# A nanobody against archaeal holo-ACP synthase

This site on an archaeal holo-ACP synthase posed a problem of mixed chemistry. Its short helices and loops set hydrophobic side chains among amides, hydroxyls and charges, so a binder had to cover the greasy patches without stranding polar groups away from water.

Target sequence: MIKTGIDIVKISRIKEKINDQIFLSRTFNDKELKNSIDSLAGIFALKEAFFKATQIKIKKWNELVVKKQKNGKPYIVFDKNLIDFKIKSIDCSIAHDSEYAIANVVINEI

Starting nanobody, 114 residues: DVQLQESGGGLVQAGGSLRLSCAASGSISNFNILGWWRQAPGKEREFVARIVSGENKYLADSVKGRFTISIDSAENTLALQMNRLKPEDTAVYYCFASSSRAYWGQGTQVTVSS

This is the structural model for those sequences.
Amino acid sequence: MIKTGIDIVKISRIKEKINDQIFLSRTFNDKELKNSIDSLAGIFALKEAFFKATQIKIKKWNELVVKKQKNGKPYIVFDKNLIDFKIKSIDCSIAHDSEYAIANVVINEI
Amino acid sequence: DVQLQESGGGLVQAGGSLRLSCAASGSISNFNILGWWRQAPGKEREFVARIVSGENKYLADSVKGRFTISIDSAENTLALQMNRLKPEDTAVYYCFASSSRAYWGQGTQVTVSS
């Protein structure tokens, strides 16, 4: 079964929230904070898309870690115990255009 | 375009102190996140400390209580005071500044001998 999630985020919204250390520490893993604000908006959108695709009840934002492959393609590191179904494969993408970041997650369920 | 340059690295005995400085070519007050990261040989670059919006300071658990991060607005510099240094603190230390773009310094070597 295919599960999908998509999210769009205005970058300025993240720029405003970045000043709140509580928001930062709850939303992002410390490893992700080596990124620009524009990239953090993409990471935020990706985490929202992941929550939409998986429909998990307890959202532990900073326990999802978004990393990049050498070619820049994003991937999500997470504890499989967060998910109550079996994942065959998961893929995702992030795009930016001027004021917005958009992300999608596609899950192939067993 | 912003250039960051670290200074103050060197060799120090365990238990000693060093103060790192990071000079910026542009106004340091314009960045949302200012921080220090470090990289030991063969390891990924890891978070050390950050200041958010020039006010909110956060340090990694491994250095909390030993390191202090600060901004000198008059000198346009970011500083890292490192006390009670351990051999495990040996790494190249990088200054980091982030807004719509992210900037890194070239790094300064810190070596802590036992």
């Amino acid at each position: 079964m295919i599960k999908t999630g998509i999210d769009i985020v205005k970058i300025s919204r993240i720029k405003e929230k970045i000043n709140d250390q509580i928001f930062l520490s709850r939303t992002f893993n410390d490893k992700e904070l080596k990124n620009s604000i524009d990239s953090l908006a993409g990471i935020f959108a990706l985490k929202e898309a992941f929550f939409k695709a998986t429909q998990i009840k307890i959202k532990k934002w900073n326990e999802l870690v978004v990393k990049k492959q050498k070619n820049g393609k994003p991937y999500i590191v997470f504890d499989k115990n967060l998910i109550d179904f079996k994942i065959k494969s998961i893929d995702c993408s992030i795009a930016h255009d001027s004021e917005y970041a958009i992300a999608n997650v596609v899950i192939n369920e067993i | 375009d912003v250039q960051l340059q670290e200074s103050g690295g060197g060799l120090v005995q365990a238990g000693g102190s060093l103060r790192l400085s990071c000079a910026a070519s542009g106004s340091i007050s314009n960045f949302n996140i200012l921080g220090w990261w470090r990289q030991a040989p063969g390891k990924e670059r890891e978070f050390v400390a950050r200041i958010v919006s020039g006010e909110n300071k956060y340090l990694a658990d491994s250095v909390k209580g030993r390191f202090t991060i600060s901004i000198d607005s008059a000198e346009n510099t970011l500083a890292l005071q490192m006390n009670r240094l351990k051999p495990e603190d040996t790494a190249v230390y990088y200054c980091f500044a982030s807004s719509s773009r992210a900037y890194w310094g070239q790094g300064t070597q810190v070596t802590v001998s036992s």

All structures and binding effects described here came from computation, not measurement. Numbering runs sequentially along each chain and follows no antibody scheme.

At the start, the binder's CDR1 rested on target I18 and I37, and CDR2 reached target N19, Q21, L24, D30 and L33. CDR3 followed target N35 to I37, while framework aromatics leaned on target D30, K31, L33 and K34. A script chose the swaps, building each candidate on the incumbent, the best design up to that point.

## The three CDR loops

The model said that N to D at position 32, in CDR1, greatly weakened the interface. Binder N32 had lain against target I18 and I37, and the candidate had no reliable pose. Aspartate is nearly the same shape as asparagine, so the likely cost was a charge beside two hydrophobic side chains.

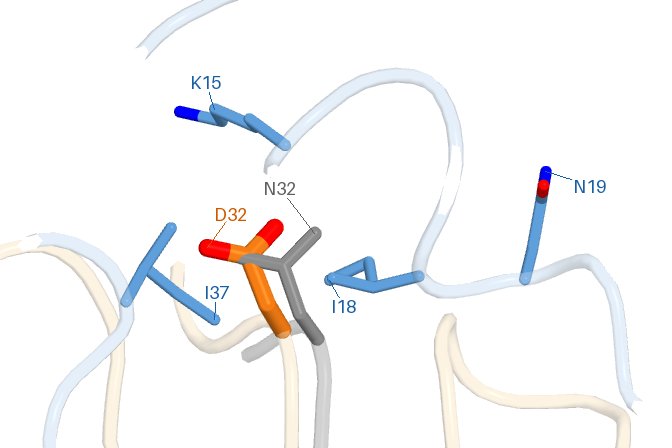
N to D at binder position 32 near target K15, I18, N19 and I37, with the old side chain gray, the new one orange and target residues blue. Each close-up shows one of several predicted models, with close polar atoms joined by dashes; only those that persist from model to model count as bonds in the text.

The predicted outcome of Y to N at position 58, S to Y at 98 and A to T at 102 was a large loss. Binder Y58 in CDR2 had only grazed target Q21 and D30. In CDR3, S98 had hydrogen-bonded to the target N35 backbone and A102 had touched target S36. Tyrosine may have crowded that loop, but with three swaps and no trustworthy pose, the cause stayed open.

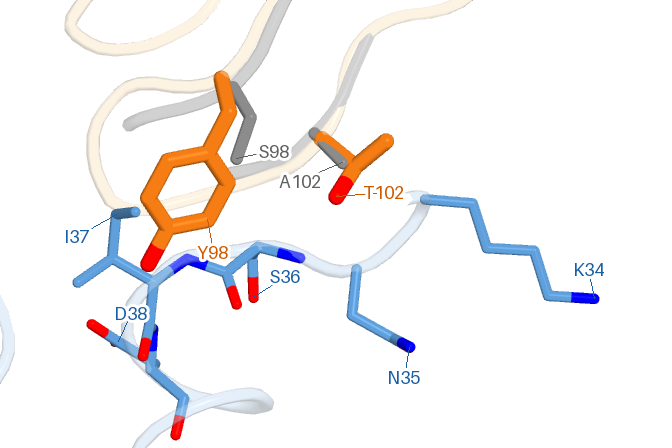
S to Y at 98 and A to T at 102, overlaid on the earlier pose beside target K34 to D38.

When N to V at position 56, Y to R at 58 and S to G at 99 were introduced, the predicted verdict was improvement. Binder R58 formed a salt bridge with target D30, which the tyrosine could not supply. V56 stayed against target Q21 but gave up a hydrogen bond to the target N19 backbone, and framework W37 lost target L33. G99 kept the backbone-to-backbone hydrogen bond with target I37. The added charge pair was a plausible source of the gain, though this candidate could not separate the swaps. It became the incumbent.

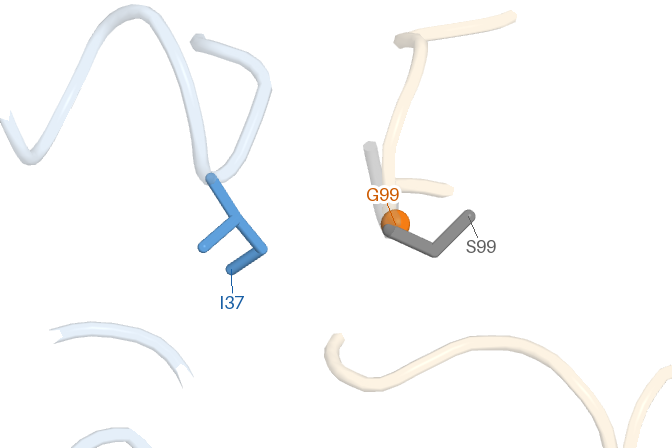
S to G at 99, with target I37.

## CDR3 along the target's K34 to S36 loop

Consider A to V at position 102, which left predicted binding about where it was. Valine reached target N35 as well as S36, and binder R58 packed against target D30. The extra contact brought no evident benefit, and the incumbent stayed.

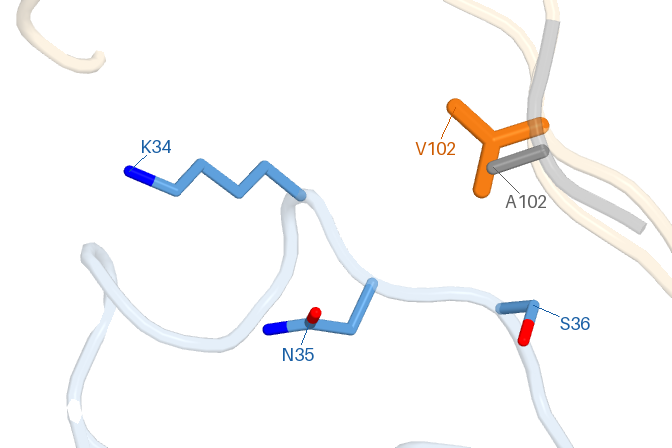
A to V at 102, with target K34, N35 and S36.

The takeaway for F to L at position 96 was that modelled binding improved. The phenylalanine had touched target L33 and K34, whereas leucine touched only K34. Elsewhere, binder N32 gained a hydrogen bond to target N19 and lost target I37, framework E44 formed a salt bridge with target K67, and binder A102 eased off target S36. The smaller side chain may have let the whole binder settle differently. L96 was carried forward.

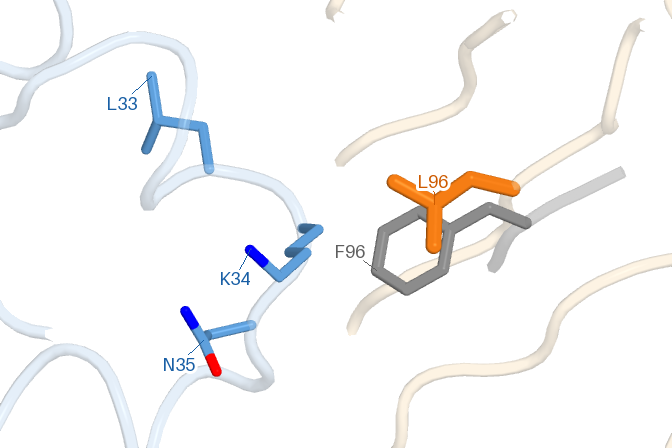
F to L at 96, with target L33, K34 and N35.

Under K to P at position 57 and A to V at 102, predicted affinity moved upward. Binder V102 lay against target N35 and S36, where alanine now made only glancing contact. In CDR2, K57 had lacked a stable partner and P57 merely brushed target Q21. However, binder E55 now packed on Q21, and V56 traded its packing there for a backbone hydrogen bond, while S98 lost its bond to target N35. Proline may have stiffened CDR2 usefully, but it was never tested alone, and valine had been neutral only in an earlier background. Both joined the incumbent.

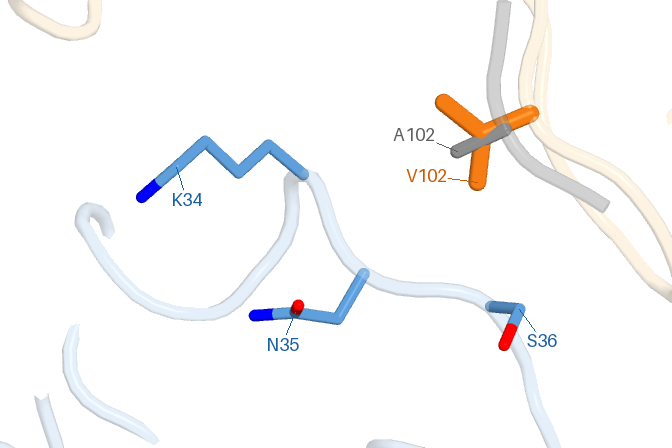
A to V at 102, beside target K34, N35 and S36.

The model said that S to D at position 29 with S to I at 98 weakened the interface severely. Binder S29 in CDR1 had made no lasting contact, and S98 had only skimmed target N35. No dependable pose emerged, and those sparse contacts did not explain the loss.

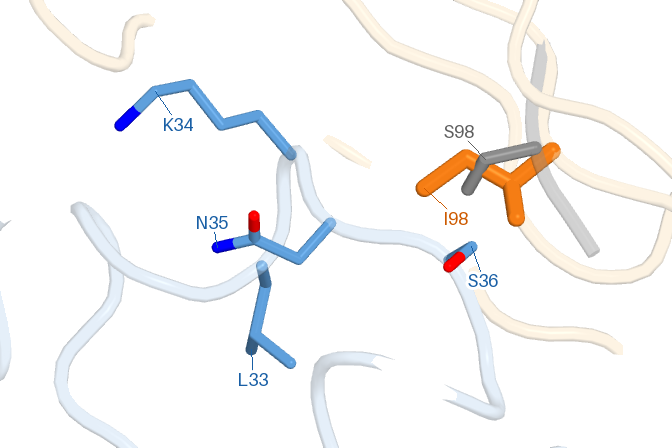
S to I at 98, overlaid on the earlier pose near target L33 to S36.

## CDR2 and the tip of CDR3

The computed outcome of R to Y at position 58 was a large loss. Restoring the original tyrosine replaced the salt bridge to target D30 with packing on target Q21. Binder R50 also lost a hydrogen bond to target S25, and binder I33 left target L24, although S98 regained its bond to target N35. This isolated the value of R58 and suggested that its charge helped position the surrounding contacts.

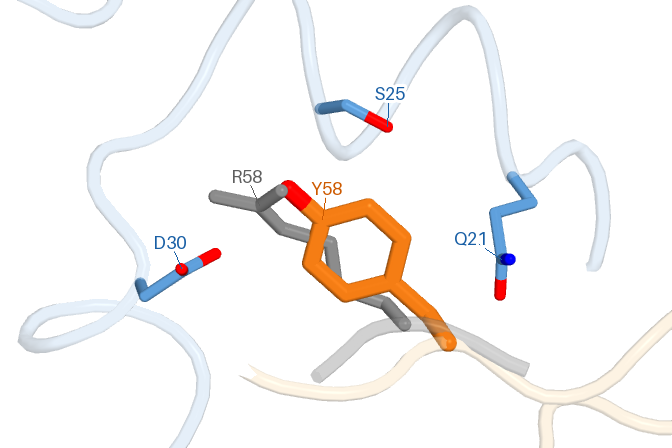
R to Y at 58, with target Q21, S25 and D30.

When G to S at position 99 was introduced, the predicted verdict was severe impairment. Binder G99 had held the backbone hydrogen bond to target I37, while serine made only faint contact with target S36 and I37. Serine had made that bond in the starting design, so the need for glycine probably depended on context. The revised interface may have required a closer approach or a backbone shape that glycine allowed.

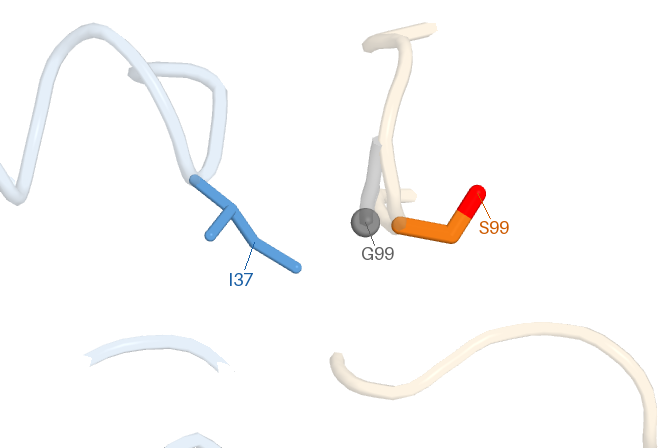
G to S at 99, beside target I37.

Consider S to I at position 98 alone, which made predicted binding far worse. Binder S98 had scarcely met target N35, yet replacing it left no credible pose. The branched side chain may have fitted poorly in this loop setting. The swap at 29 was therefore not needed to account for the earlier loss.

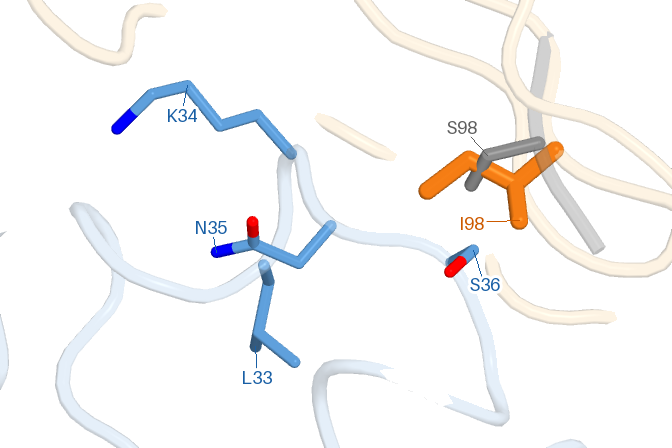
S to I at 98, superimposed on the earlier pose by target L33, K34, N35 and S36.

The takeaway for V to Q at position 52, E to S at 55 and P to Q at 57 was that modelled binding deteriorated sharply. Binder V52 had covered target N19, Q21 and L24. Glutamine kept Q21 and hydrogen-bonded to the target I18 backbone, while S55 and Q57 found no stable partners. Binder I33 lost target L24, N32 lost its bond to target N19, and V56 reverted from bonding to packing at target Q21, though S98 bonded to target N35 again. Uncovering L24 may have mattered, but no single swap could be blamed.

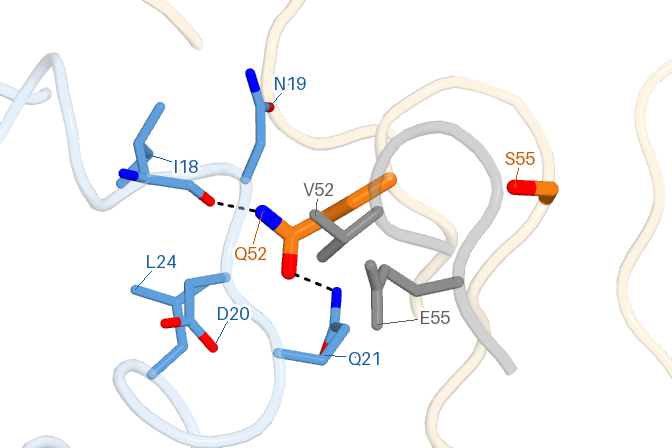
V to Q at 52 and E to S at 55, with target I18, N19, D20, Q21 and L24.

Under R to A at position 101, predicted affinity hardly moved. Neither side chain at this CDR3 position made lasting contact with the target, so the charge appeared dispensable. The incumbent kept its arginine.

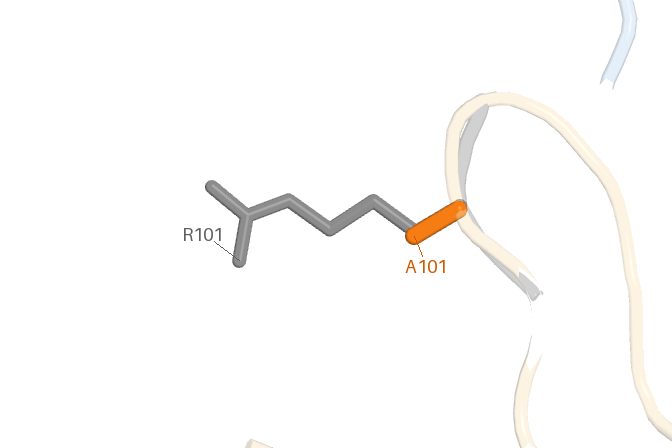
R to A at 101, with no target residue near enough to draw.

## CDR1, CDR2 and the neighbouring CDR3 edge

The model said that I to N at position 33 greatly weakened the interface. Binder I33 in CDR1 had packed against target L24, and the asparagine candidate could not be placed with confidence. An amide was probably a poor substitute for a hydrocarbon against leucine.

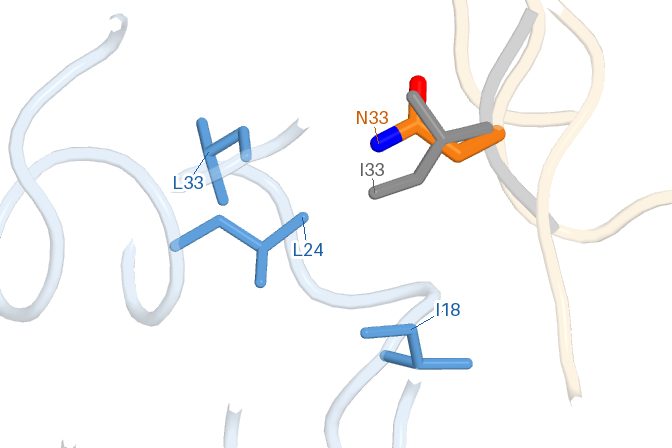
I to N at 33, with target I18, L24 and L33.

The predicted outcome of G to A at position 54 with S to I at 98 was essentially no change. Binder position 54 in CDR2 stayed clear of the target. I98 packed on target K34, and binder I33 gained target I18. Three contacts went: binder E44 with target K67, binder E55 with target Q21, and the G99 backbone bond to target I37. Isoleucine at 98 was thus tolerable in this combination, though the contacts did not show how A54 offset it. The incumbent stayed.

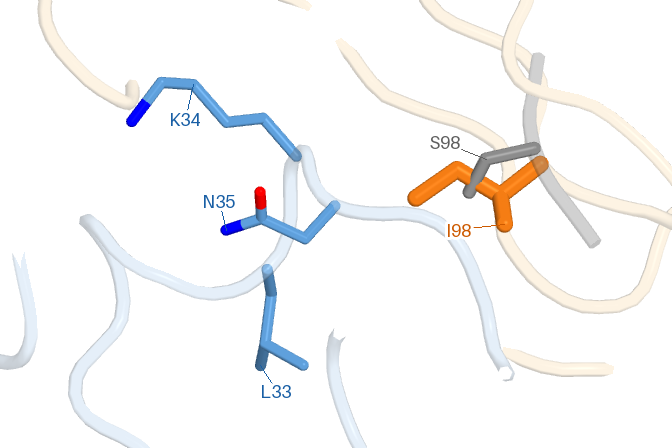
S to I at 98, with target L33, K34 and N35.

When R to Q at position 50 was introduced, the predicted verdict was heavy impairment, with no reliable pose. Binder R50 in CDR2 had formed a salt bridge with target D30, hydrogen-bonded to target Q21 and S25, and packed on target L33. Shorter, neutral glutamine presumably could not span that network.

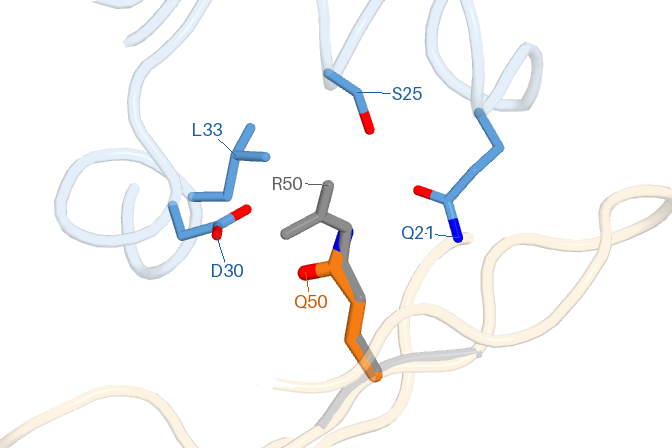
R to Q at 50, overlaid on the earlier pose with target Q21, S25, D30 and L33.

Consider S to D at position 29 with R to Y at 58, which worsened predicted binding greatly. Binder position 29 remained out of contact, and Y58 again exchanged the target D30 salt bridge for packing on target Q21. Binder R50 lost target S25 and E55 lost Q21, despite new hydrogen bonds from binder S53 and S98 to target N19 and N35. The result resembled that of the tyrosine alone.

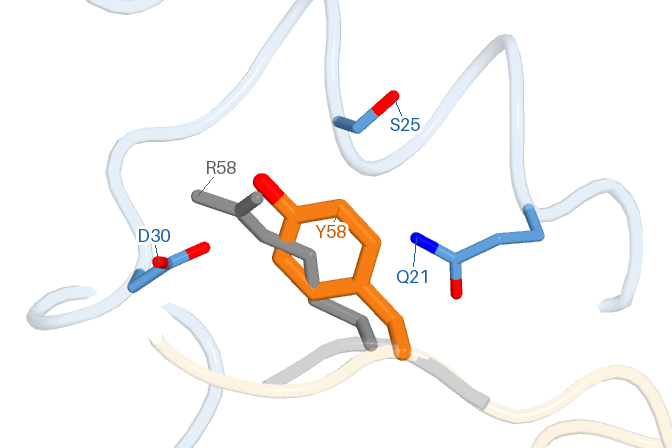
R to Y at 58, near target Q21, S25 and D30.

The takeaway for R to K at position 50 was that modelled binding deteriorated badly, leaving no trustworthy pose. Lysine kept the positive charge, so charge alone was evidently insufficient. Arginine's broad guanidinium group probably mattered because it could engage target Q21, S25 and D30 together.

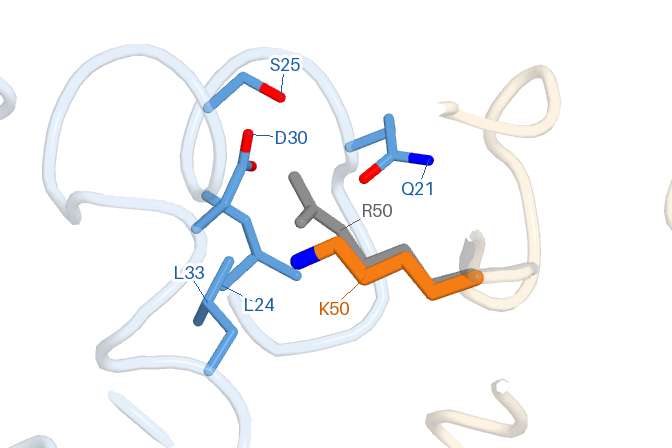
R to K at 50, overlaid on the earlier pose with target Q21, L24, S25, D30 and L33.

## The whole interface

The best design carried V56, P57, R58, L96, G99 and V102. Its predicted binding was far better than that of the start, and its interface was modelled with confidence.

Final sequence: DVQLQESGGGLVQAGGSLRLSCAASGSISNFNILGWWRQAPGKEREFVARIVSGEVPRLADSVKGRFTISIDSAENTLALQMNRLKPEDTAVYYCLASGSRVYWGQGTQVTVSS

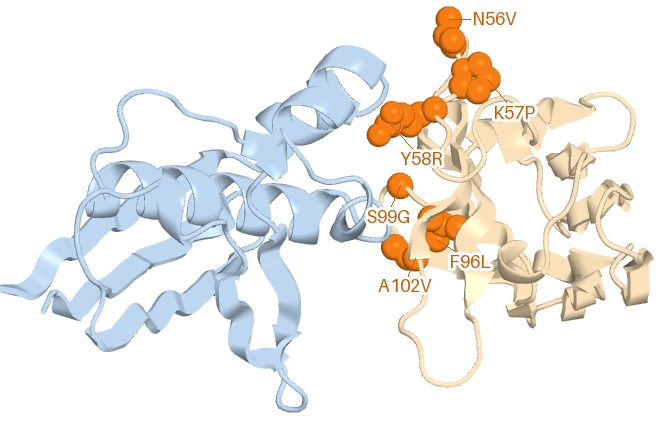
The final complex, with the target pale blue, the binder pale orange and side chains that differ from the start as orange spheres.

The predictions favored arginines at binder positions 50 and 58, both paired with target D30. They also favored hydrophobic cover for target L24, supplied by binder I33 and V52, and a neutral amide at 32 beside target I18 and N19. In CDR3, they preferred leucine to phenylalanine at 96, against target K34, and glycine at 99 for the backbone bond to target I37. P57 and V102 helped as a pair. Framework W37, F47 and W104 lay against target D30, K31 and K34, and E44 paired with target K67, but none was varied.

The predictions argued against aspartate at binder position 32, asparagine at 33, lysine or glutamine at 50, tyrosine at 58 and serine at 99. Serine was the safer choice at 98, where isoleucine was tolerated only alongside A54, while position 101 accepted alanine with little change.